A methionine at the end of a tyrosine-rich loop marks the site on this target, an archaeal alpha-galactosidase NEW3 domain-containing protein (the sequence may be just one domain of it). A face of strands lies to one side of the loop and a short helix to the other. The binder is a 94-residue minibinder. No experiment stands behind the structures or binding outcomes here; all are predictions.

Target: MKLLDIFGKKDVGEELTKKIPYGMKLSFHPYRLNANKMESVMLIIELKNLKEEVLLTSVVVQLPKNLGFDQTALSNAREIRLGELRPGEEKVVKVEVWGNPRTDAGEYPVDVTAICHYRNYGYMLNAEKKNVVLRAV

Starting binder: DDDDDDDSFVDLPDGRRVSLREAYEELAKYLQNADSPDSNGSGWRFILLLFRMNKRELRRLLAEVEKRAAAETDPDKKIYAQIIAALIRRLLRQ

Structure prediction before any mutation:
Amino acid sequence: MKLLDIFGKKDVGEELTKKIPYGMKLSFHPYRLNANKMESVMLIIELKNLKEEVLLTSVVVQLPKNLGFDQTALSNAREIRLGELRPGEEKVVKVEVWGNPRTDAGEYPVDVTAICHYRNYGYMLNAEKKNVVLRAV
Amino acid sequence: DDDDDDDSFVDLPDGRRVSLREAYEELAKYLQNADSPDSNGSGWRFILLLFRMNKRELRRLLAEVEKRAAAETDPDKKIYAQIIAALIRRLLRQ
């Protein structure tokens, strides 16, 4: 079904965005980061397509200050393109999260936003955001 | 008068603080480039911005997006503006 045909019917945009498109579970393995060390943990993103249609999917991970995606910590947000997820399909995405000598003990909220697209990754259709706290001890 | 439109600000993902008017202008730029087949854009940055906006800011942005959609003559841009408006409405319900 073309997107234009969808909009030929009143308020179809509301129908497309009305429901949450993804089930998302977030965890860390190991579940704690050693404070003040150049070490990493693995962020596990378990994602399920909750819709009855194929969803072109990406996830965006946002890290707080003093965490990085690698030892350089040059960026604090990363987009990961997952391709098409069939109805009910589950996918596991693993992302390294690094601490450093300035990562003091405490709580570090990490946000993950799952985005579905139409046509290509430049078109945003719907999104769902969750967070998870990483503890450094 | 309970509309806080002249002092509303939003922090962009890159750390810049912008007025709500400037946030609308970022959306307008995104919509003009949305037909790029290679999706070089960082439209996901705009989505992250939406999740940082409060209810008042979202209502103001929604009004501007709906005005833009009504005036838009390119059917692909019009449809996308309508989709963004629908997403903003969903966020306002939560």

At the start, binder helix 3 lays W44, I47, L48 and F51 across the target's strands and the methionine, M124. Binder helix 5 runs from the tyrosine loop to the target's helix. Each round alters the current lead, initially the starting binder, and is compared with it.

## Round 1: D76E

Binder D76, in helix 5, forms a salt bridge with target R119. For D76E, the model expects binding to hold. The glutamate keeps the bridge, though binder S39 loses its backbone hydrogen bond to target R81. A flexible arginine can probably meet either length of acid. D76 stays.

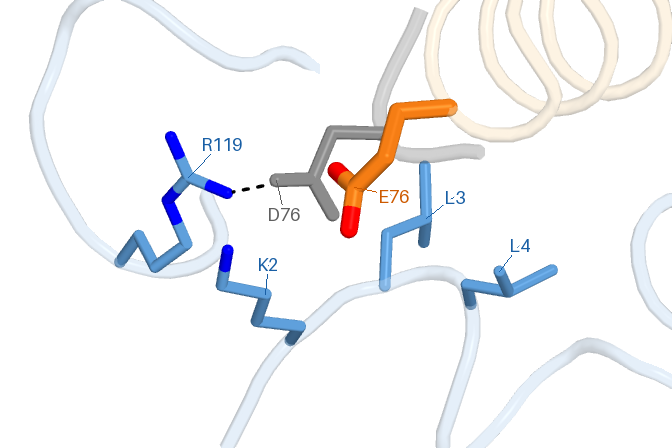
D76E near target K2, L3, L4 and R119, with the old side chain gray, the new one orange and target residues blue. Only one of the repeated predictions is pictured each time, with dashes for its possible hydrogen bonds; the text counts only contacts that most of the models share.

## Round 2: A34Y

Binder A34, in a loop, rests against target Y123 and hydrogen-bonds to it through the backbone. Computed for A34Y: essentially unaltered binding. The tyrosine keeps both interactions, reaches target Y118 and hydrogen-bonds to R119, while binder S39 loses its bond to target R81. The added contacts bring no net benefit, and the change is set aside.

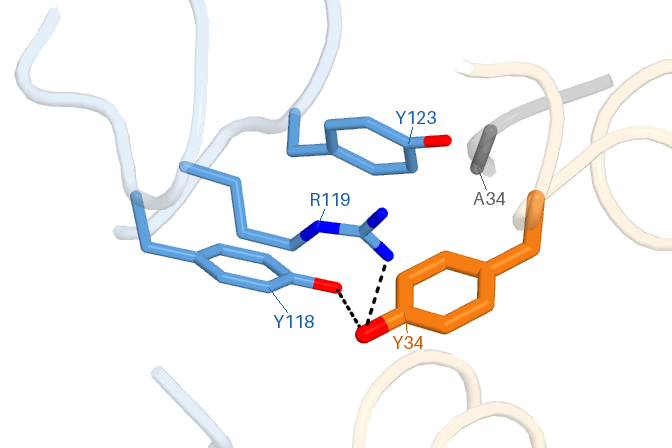
A34Y with target Y118, R119 and Y123.

## Round 3: I47T

Binder I47, in helix 3, lies against target I115 and M124. I47T is predicted to leave binding about the same. Threonine touches both residues, and binder L87 now meets M124 too. Being branched near the backbone like isoleucine, threonine may cover enough of this nonpolar patch. The current lead keeps I47.

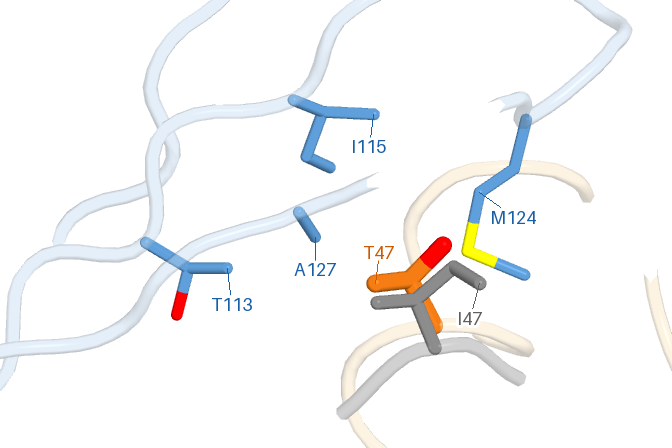
I47T with target T113, I115, M124 and A127.

## Round 4: A86G

Binder A86, in helix 5, faces G13 and T17 of the target's helix. A86G is a predicted gain for binding. The backbones of binder G86 and L87 now hydrogen-bond to T17, and binder R90 reaches target K18. Glycine usually costs helix stability, but removing the methyl group probably lets these helices approach more closely. The variant becomes the current lead.

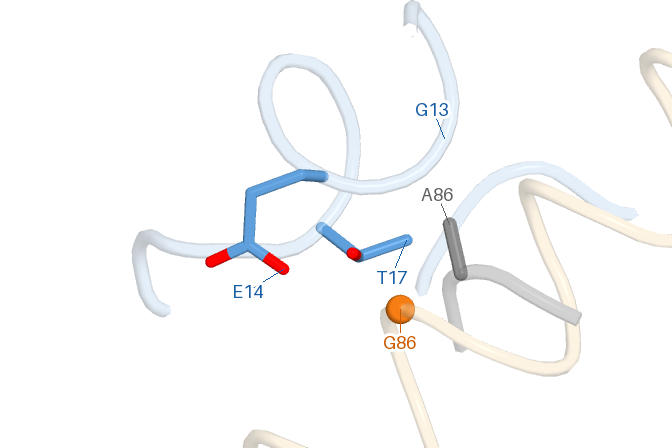
A86G facing target G13, E14 and T17.

## Round 5: S39V

Binder S39, in a loop, touches target N120. For S39V, the model expects little movement in binding. Valine finds no lasting partner on the target, which suggests that the serine's contact contributes little. The change is not kept.

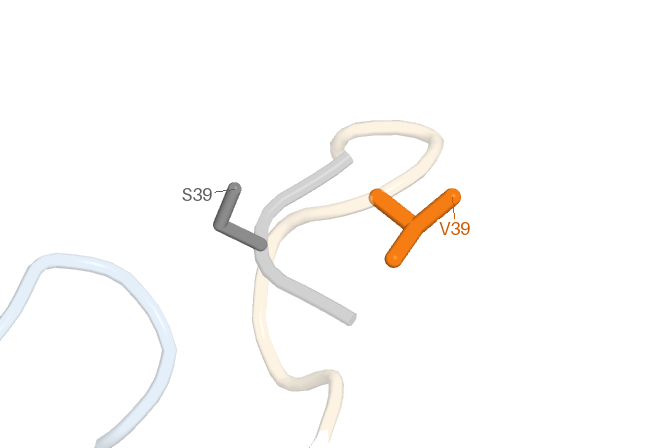
S39V, with the old binder laid onto the new pose and no target residue close enough to draw.

## Round 6: G86S

Binder G86 hydrogen-bonds to target T17 through its backbone. Computed for G86S: weaker binding. Serine sits against target G13 and T17, much as alanine did. The hydrogen bonds from binder positions 86, 87 and 90 to T17 disappear, as does binder F51's contact with target T113. With both alanine and serine trailing glycine, even a small side chain seems to act as a spacer. G86 stays.

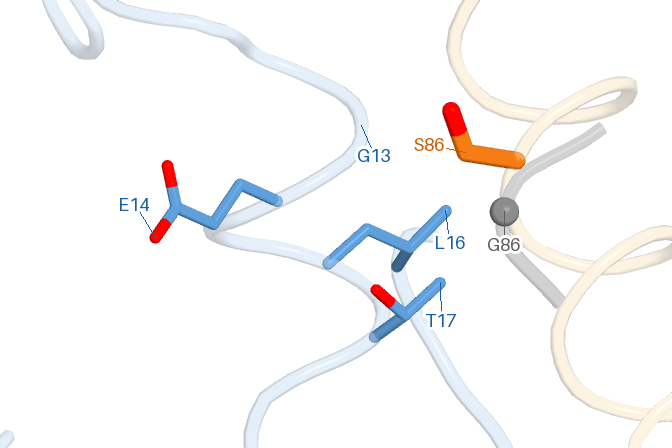
G86S facing target G13, E14, L16 and T17.

## Round 7: L48Q/R89D

Binder L48, in helix 3, covers target V60, Q62 and T113, and binder R89, in helix 5, pairs with target E14. L48Q/R89D is predicted to weaken binding sharply. The complex cannot be modelled reliably, so there are no new contacts to read. Glutamine brings a polar group to a largely nonpolar contact, and aspartate could repel E14. Either might be responsible, and neither is kept.

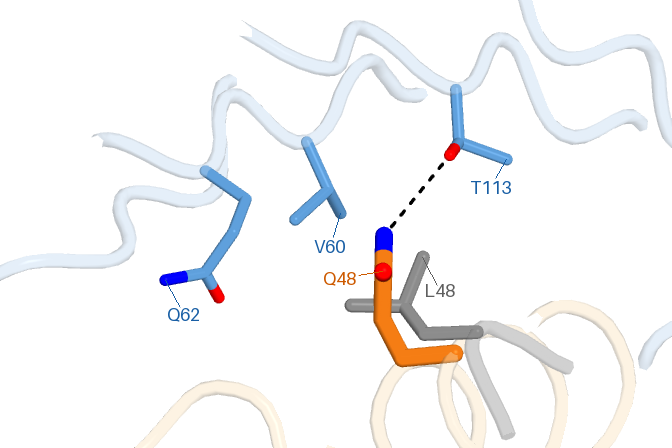
L48Q with target V60, Q62 and T113.

## Round 8: R90K

Binder R90, in helix 5, hydrogen-bonds to target N126 and the backbones of T17 and A127, touches K18 and forms a salt bridge with E128. R90K is binding-neutral in the prediction.

Lysine retains the links to N126, A127 and E128 but only leans on T17. Binder Y30 gains contacts with target G122 and M124, while the bond from binder L87 to target T17, the bridge from binder R89 to target E14 and binder F51's contact with E128 lapse. A long, positive side chain apparently preserves what matters most. R90 remains.

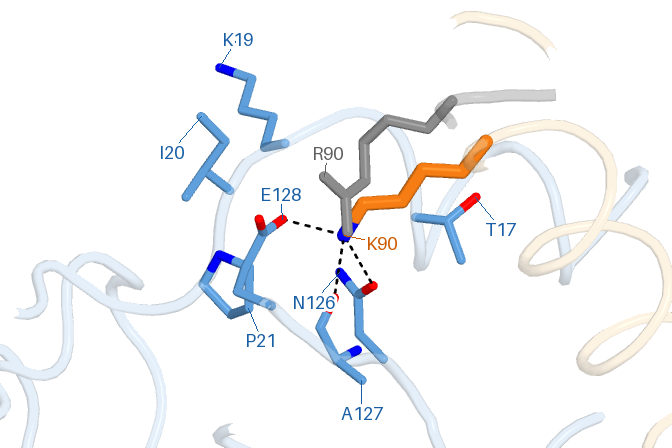
R90K among target T17, K19, I20, N126, A127 and E128.

## Round 9: L48I/R90M

Binder L48 lies on target V60, Q62 and T113, while binder R90 links the target's helix to N126, A127 and E128. For L48I/R90M, the model expects binding to fall steeply. No dependable arrangement of the complex emerges. Methionine lacks the charge and hydrogen-bond donors that arginine and lysine share, a plausible cause, but isoleucine's different branching could also matter. Both changes are dropped.

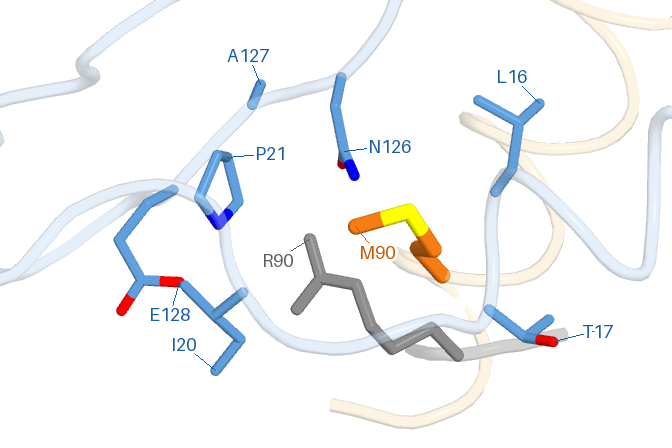
R90M among target L16, T17, I20, N126, A127 and E128.

## Round 10: A34F/D38A

In the current lead, binder loop residues A34 and D38 only graze target Y123 and G122, respectively. Computed for A34F/D38A: tighter binding.

F34 settles against Y123 with a backbone hydrogen bond, while A38 stays marginal. Binder Y80 gains a hydrogen bond to the target's M124 backbone, and binder I83 and L87 reach target Y118 and N126. Aromatic contact may help, as may removing an acid from the rim. Tyrosine at 34 was neutral in an earlier background, and neither change is tested alone, so the credit cannot be assigned. Both enter the current lead.

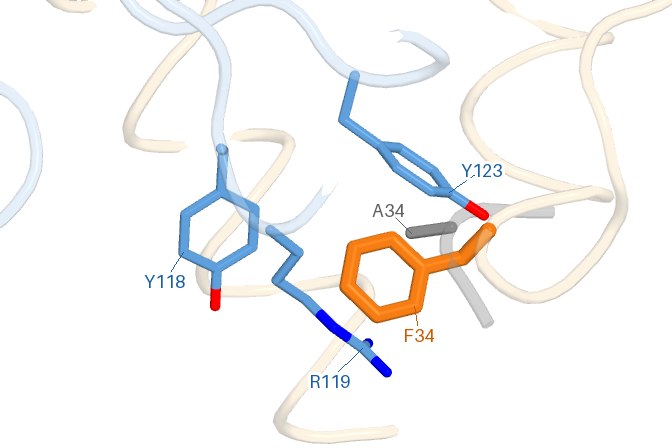
A34F with target Y118, R119 and Y123.

## Round 11: Y80W/R89L

Binder Y80, in helix 5, rests on target Y123 and hydrogen-bonds to the M124 backbone; binder R89 now only brushes target E14. Y80W/R89L is predicted to weaken binding greatly. The model cannot place the binder with confidence. Tryptophan is bulkier and lacks tyrosine's hydroxyl, and leucine removes a positive charge near an acid, but their effects cannot be separated. Neither is carried forward.

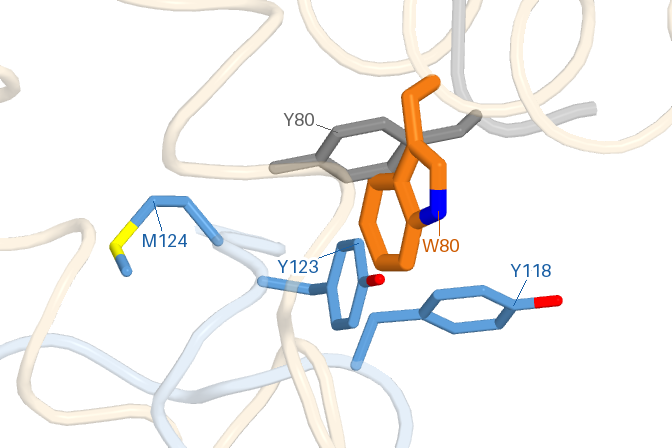
Y80W with target Y118, Y123 and M124, the variant laid onto the earlier design's pose.

## Round 12: R89M

Binder R89 makes only glancing contact with target E14. R89M is a large predicted loss for binding. Methionine is just as peripheral, and binder F51 loses its contact with target E128, which hardly explains so large a drop. Arginine may supply longer-range attraction to the target's D11 and E14. That would fit the earlier paired changes at 89, without clearing their partners. R89 stays.

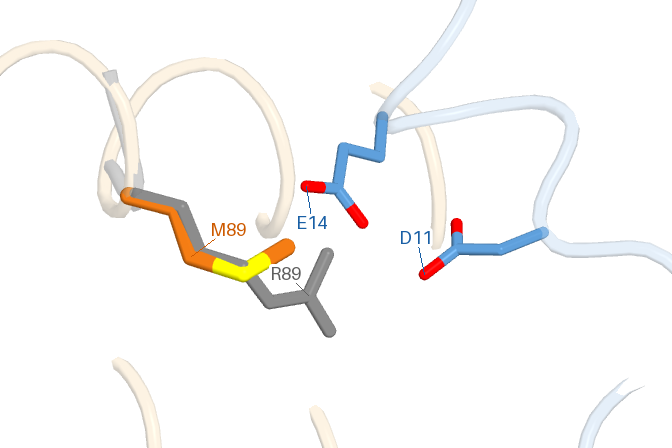
R89M near target D11 and E14.

## Round 13: R90E

Binder R90 touches target K18, K19 and I20, hydrogen-bonds to T17, N126 and A127, and pairs with E128. For R90E, the model expects binding to fall sharply. It finds no trustworthy structure for the complex. Glutamate cannot donate those hydrogen bonds and would face the like charge of E128. Given that lysine was tolerated, this position probably needs a positive donor. R90 is retained.

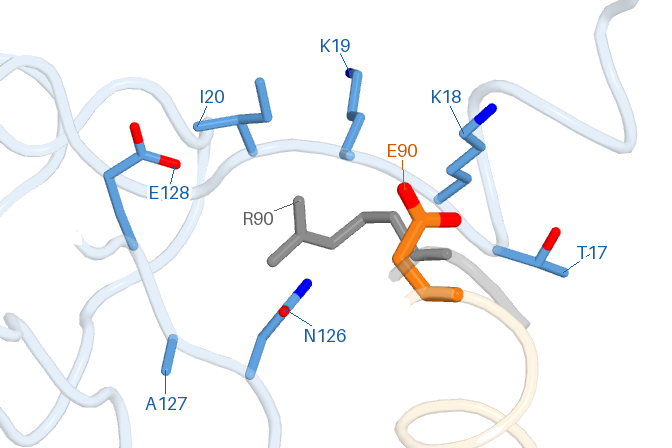
R90E among target T17, K18, K19, I20, N126, A127 and E128.

## Round 14: G43N

Binder G43, in helix 3, just skims target M124. Computed for G43N: weaker binding. Asparagine touches target G122 and hydrogen-bonds to its backbone, but binder I83 and L87 lose target Y118 and N126. Making room for a side chain here may shift the binder, costing more along helix 5 than the new bond returns. G43 stays.

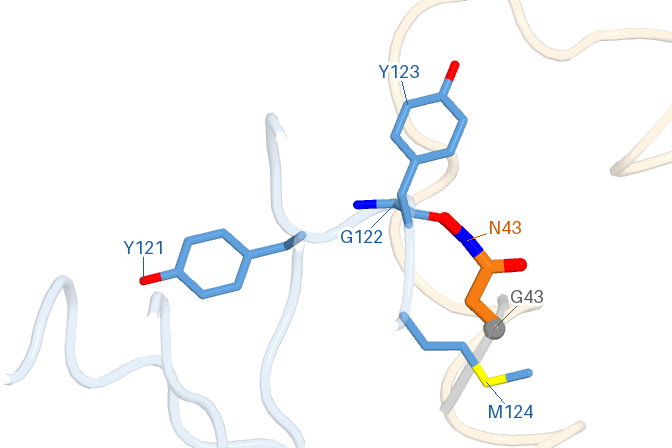
G43N beside target Y121, G122, Y123 and M124.

## Round 15: F34H/R93A

Binder F34 lies against target Y123 with a backbone hydrogen bond, and binder R93, in helix 5, forms a salt bridge with target E14. F34H/R93A is predicted to weaken binding. Histidine still touches Y123 but without the bond, alanine has no stable partner, and binder L87 loses target N126. The missing bridge or the more polar ring could be the cause. The current lead is unchanged.

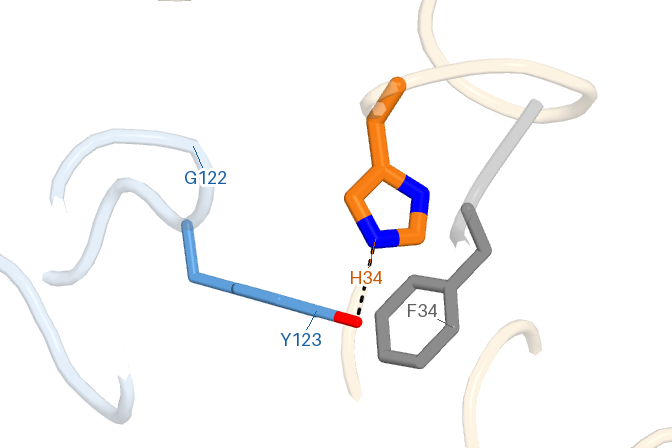
F34H with target G122 and Y123, the old binder laid onto the new pose.

## Round 16: W44A

Binder W44, in helix 3, spreads over target V60, A77 and E79 and hydrogen-bonds to E79. W44A is a large predicted gain for binding.

Alanine makes only faint contact with target S58, V60, E79, I115, H117 and Y121, but another part of the binder arrives. Binder D11, in strand 1, touches target N76 and makes a backbone hydrogen bond to Q62, and binder P13 lands on target V60. Binder F34 lets go of target Y123, and binder L48 of target Q62. Despite its own contacts, tryptophan probably kept the binder's early strand and loop off this face. The variant becomes the current lead.

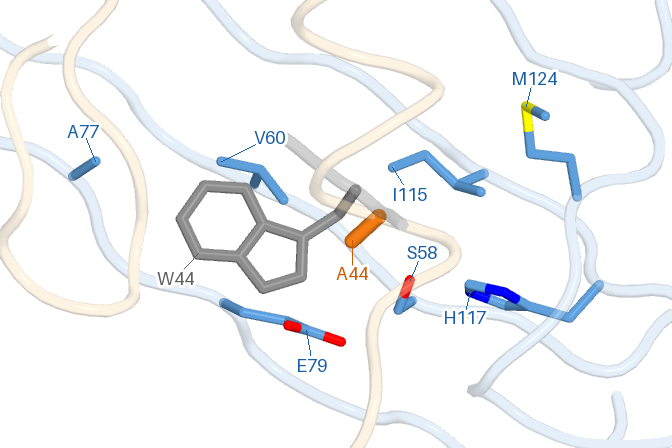
W44A with target S58, V60, A77, E79, I115, H117 and M124.

## Round 17: Y80Q

Binder Y80 nestles among target Y118, Y123 and M124 and hydrogen-bonds to the M124 backbone. For Y80Q, the model expects binding to fall.

Glutamine keeps that bond and adds another to Y118, but gives up the ring's packing. Binder Y30, F34 and D35 gain contacts with the target's loop, while binder D11 and P13 lose their hold on target Q62, N76 and V60. Hydrogen bonding alone seems unable to replace a ring that fits. Y80 stays.

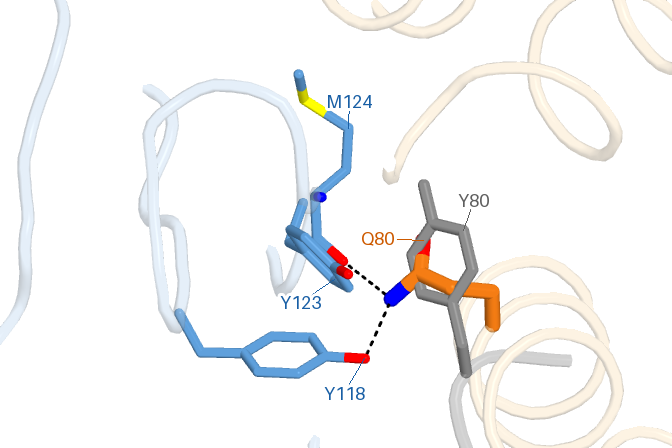
Y80Q among target Y118, Y123 and M124.

## Round 18: I47L/L87Y

Binder I47 touches target I115, M124 and A127. Binder L87, in helix 5, touches target N126 and hydrogen-bonds to T17 through its backbone. Computed for I47L/L87Y: much weaker binding.

Leucine loses A127, while tyrosine spreads over M124, N126 and A127 without the T17 bond. Binder Y30, F34 and A44 gain contacts, but binder D11 loses its bond to target Q62, binder P13 leaves target V60, and Y30 leaves M124. The larger residue at 87 may push the binder out of position, though the change at 47 could contribute. Neither is kept.

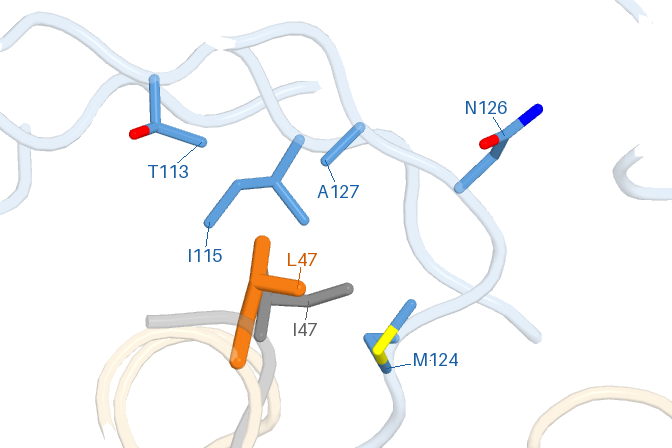
I47L with target T113, I115, M124, N126 and A127.

## The resulting design

The best design is the round 16 variant, carrying A34F/D38A/W44A/A86G. It is predicted to bind far better than the starting binder, with a confidently modelled interface.

Final binder: DDDDDDDSFVDLPDGRRVSLREAYEELAKYLQNFDSPASNGSGARFILLLFRMNKRELRRLLAEVEKRAAAETDPDKKIYAQIIAGLIRRLLRQ

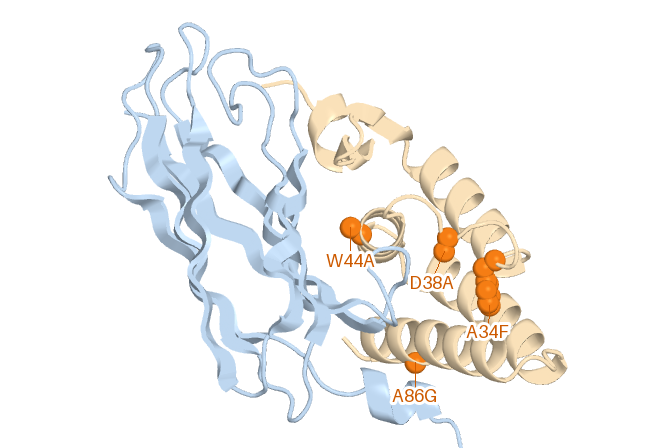
The final complex, with the target pale blue, the binder pale orange and side chains that differ from the start as orange spheres.

## What the target wants

The predictions favor a nonpolar collar around target M124, supplied by binder Y30, F46, I47, Y80 and I84. Tyrosine suits position 80, offering both a ring and a hydrogen bond, while 47 tolerates threonine. Binder L48 and F51 extend the cover across the target's strands, though neither is tested alone. An acid at binder 76 pairs with target R119. The F34/A38 pair helped when introduced, but F34 no longer holds target Y123 in the final model.

They also favor small residues where the proteins come close. Glycine at binder 86 allows backbone bonds to target T17, and glycine at 43 ends up bonded backbone to backbone with target Y121 and G122. Alanine at 44 appears to leave room for binder D11 and P13 on the target's strands.

Along helix 5, positive charge is preferred: arginine at 89 facing target D11 and E14, and arginine or lysine at 90 near target N126 and A127. Binder R93 also pairs with target E14, though its own contribution is not isolated.

The predictions argue against side chains at binder 43 and 86, tryptophan at 44, glutamine at 80, loss of the charge at 89 and an acid at 90. Here a side chain's own contacts are a poor guide unless the rest of the binder can still sit close.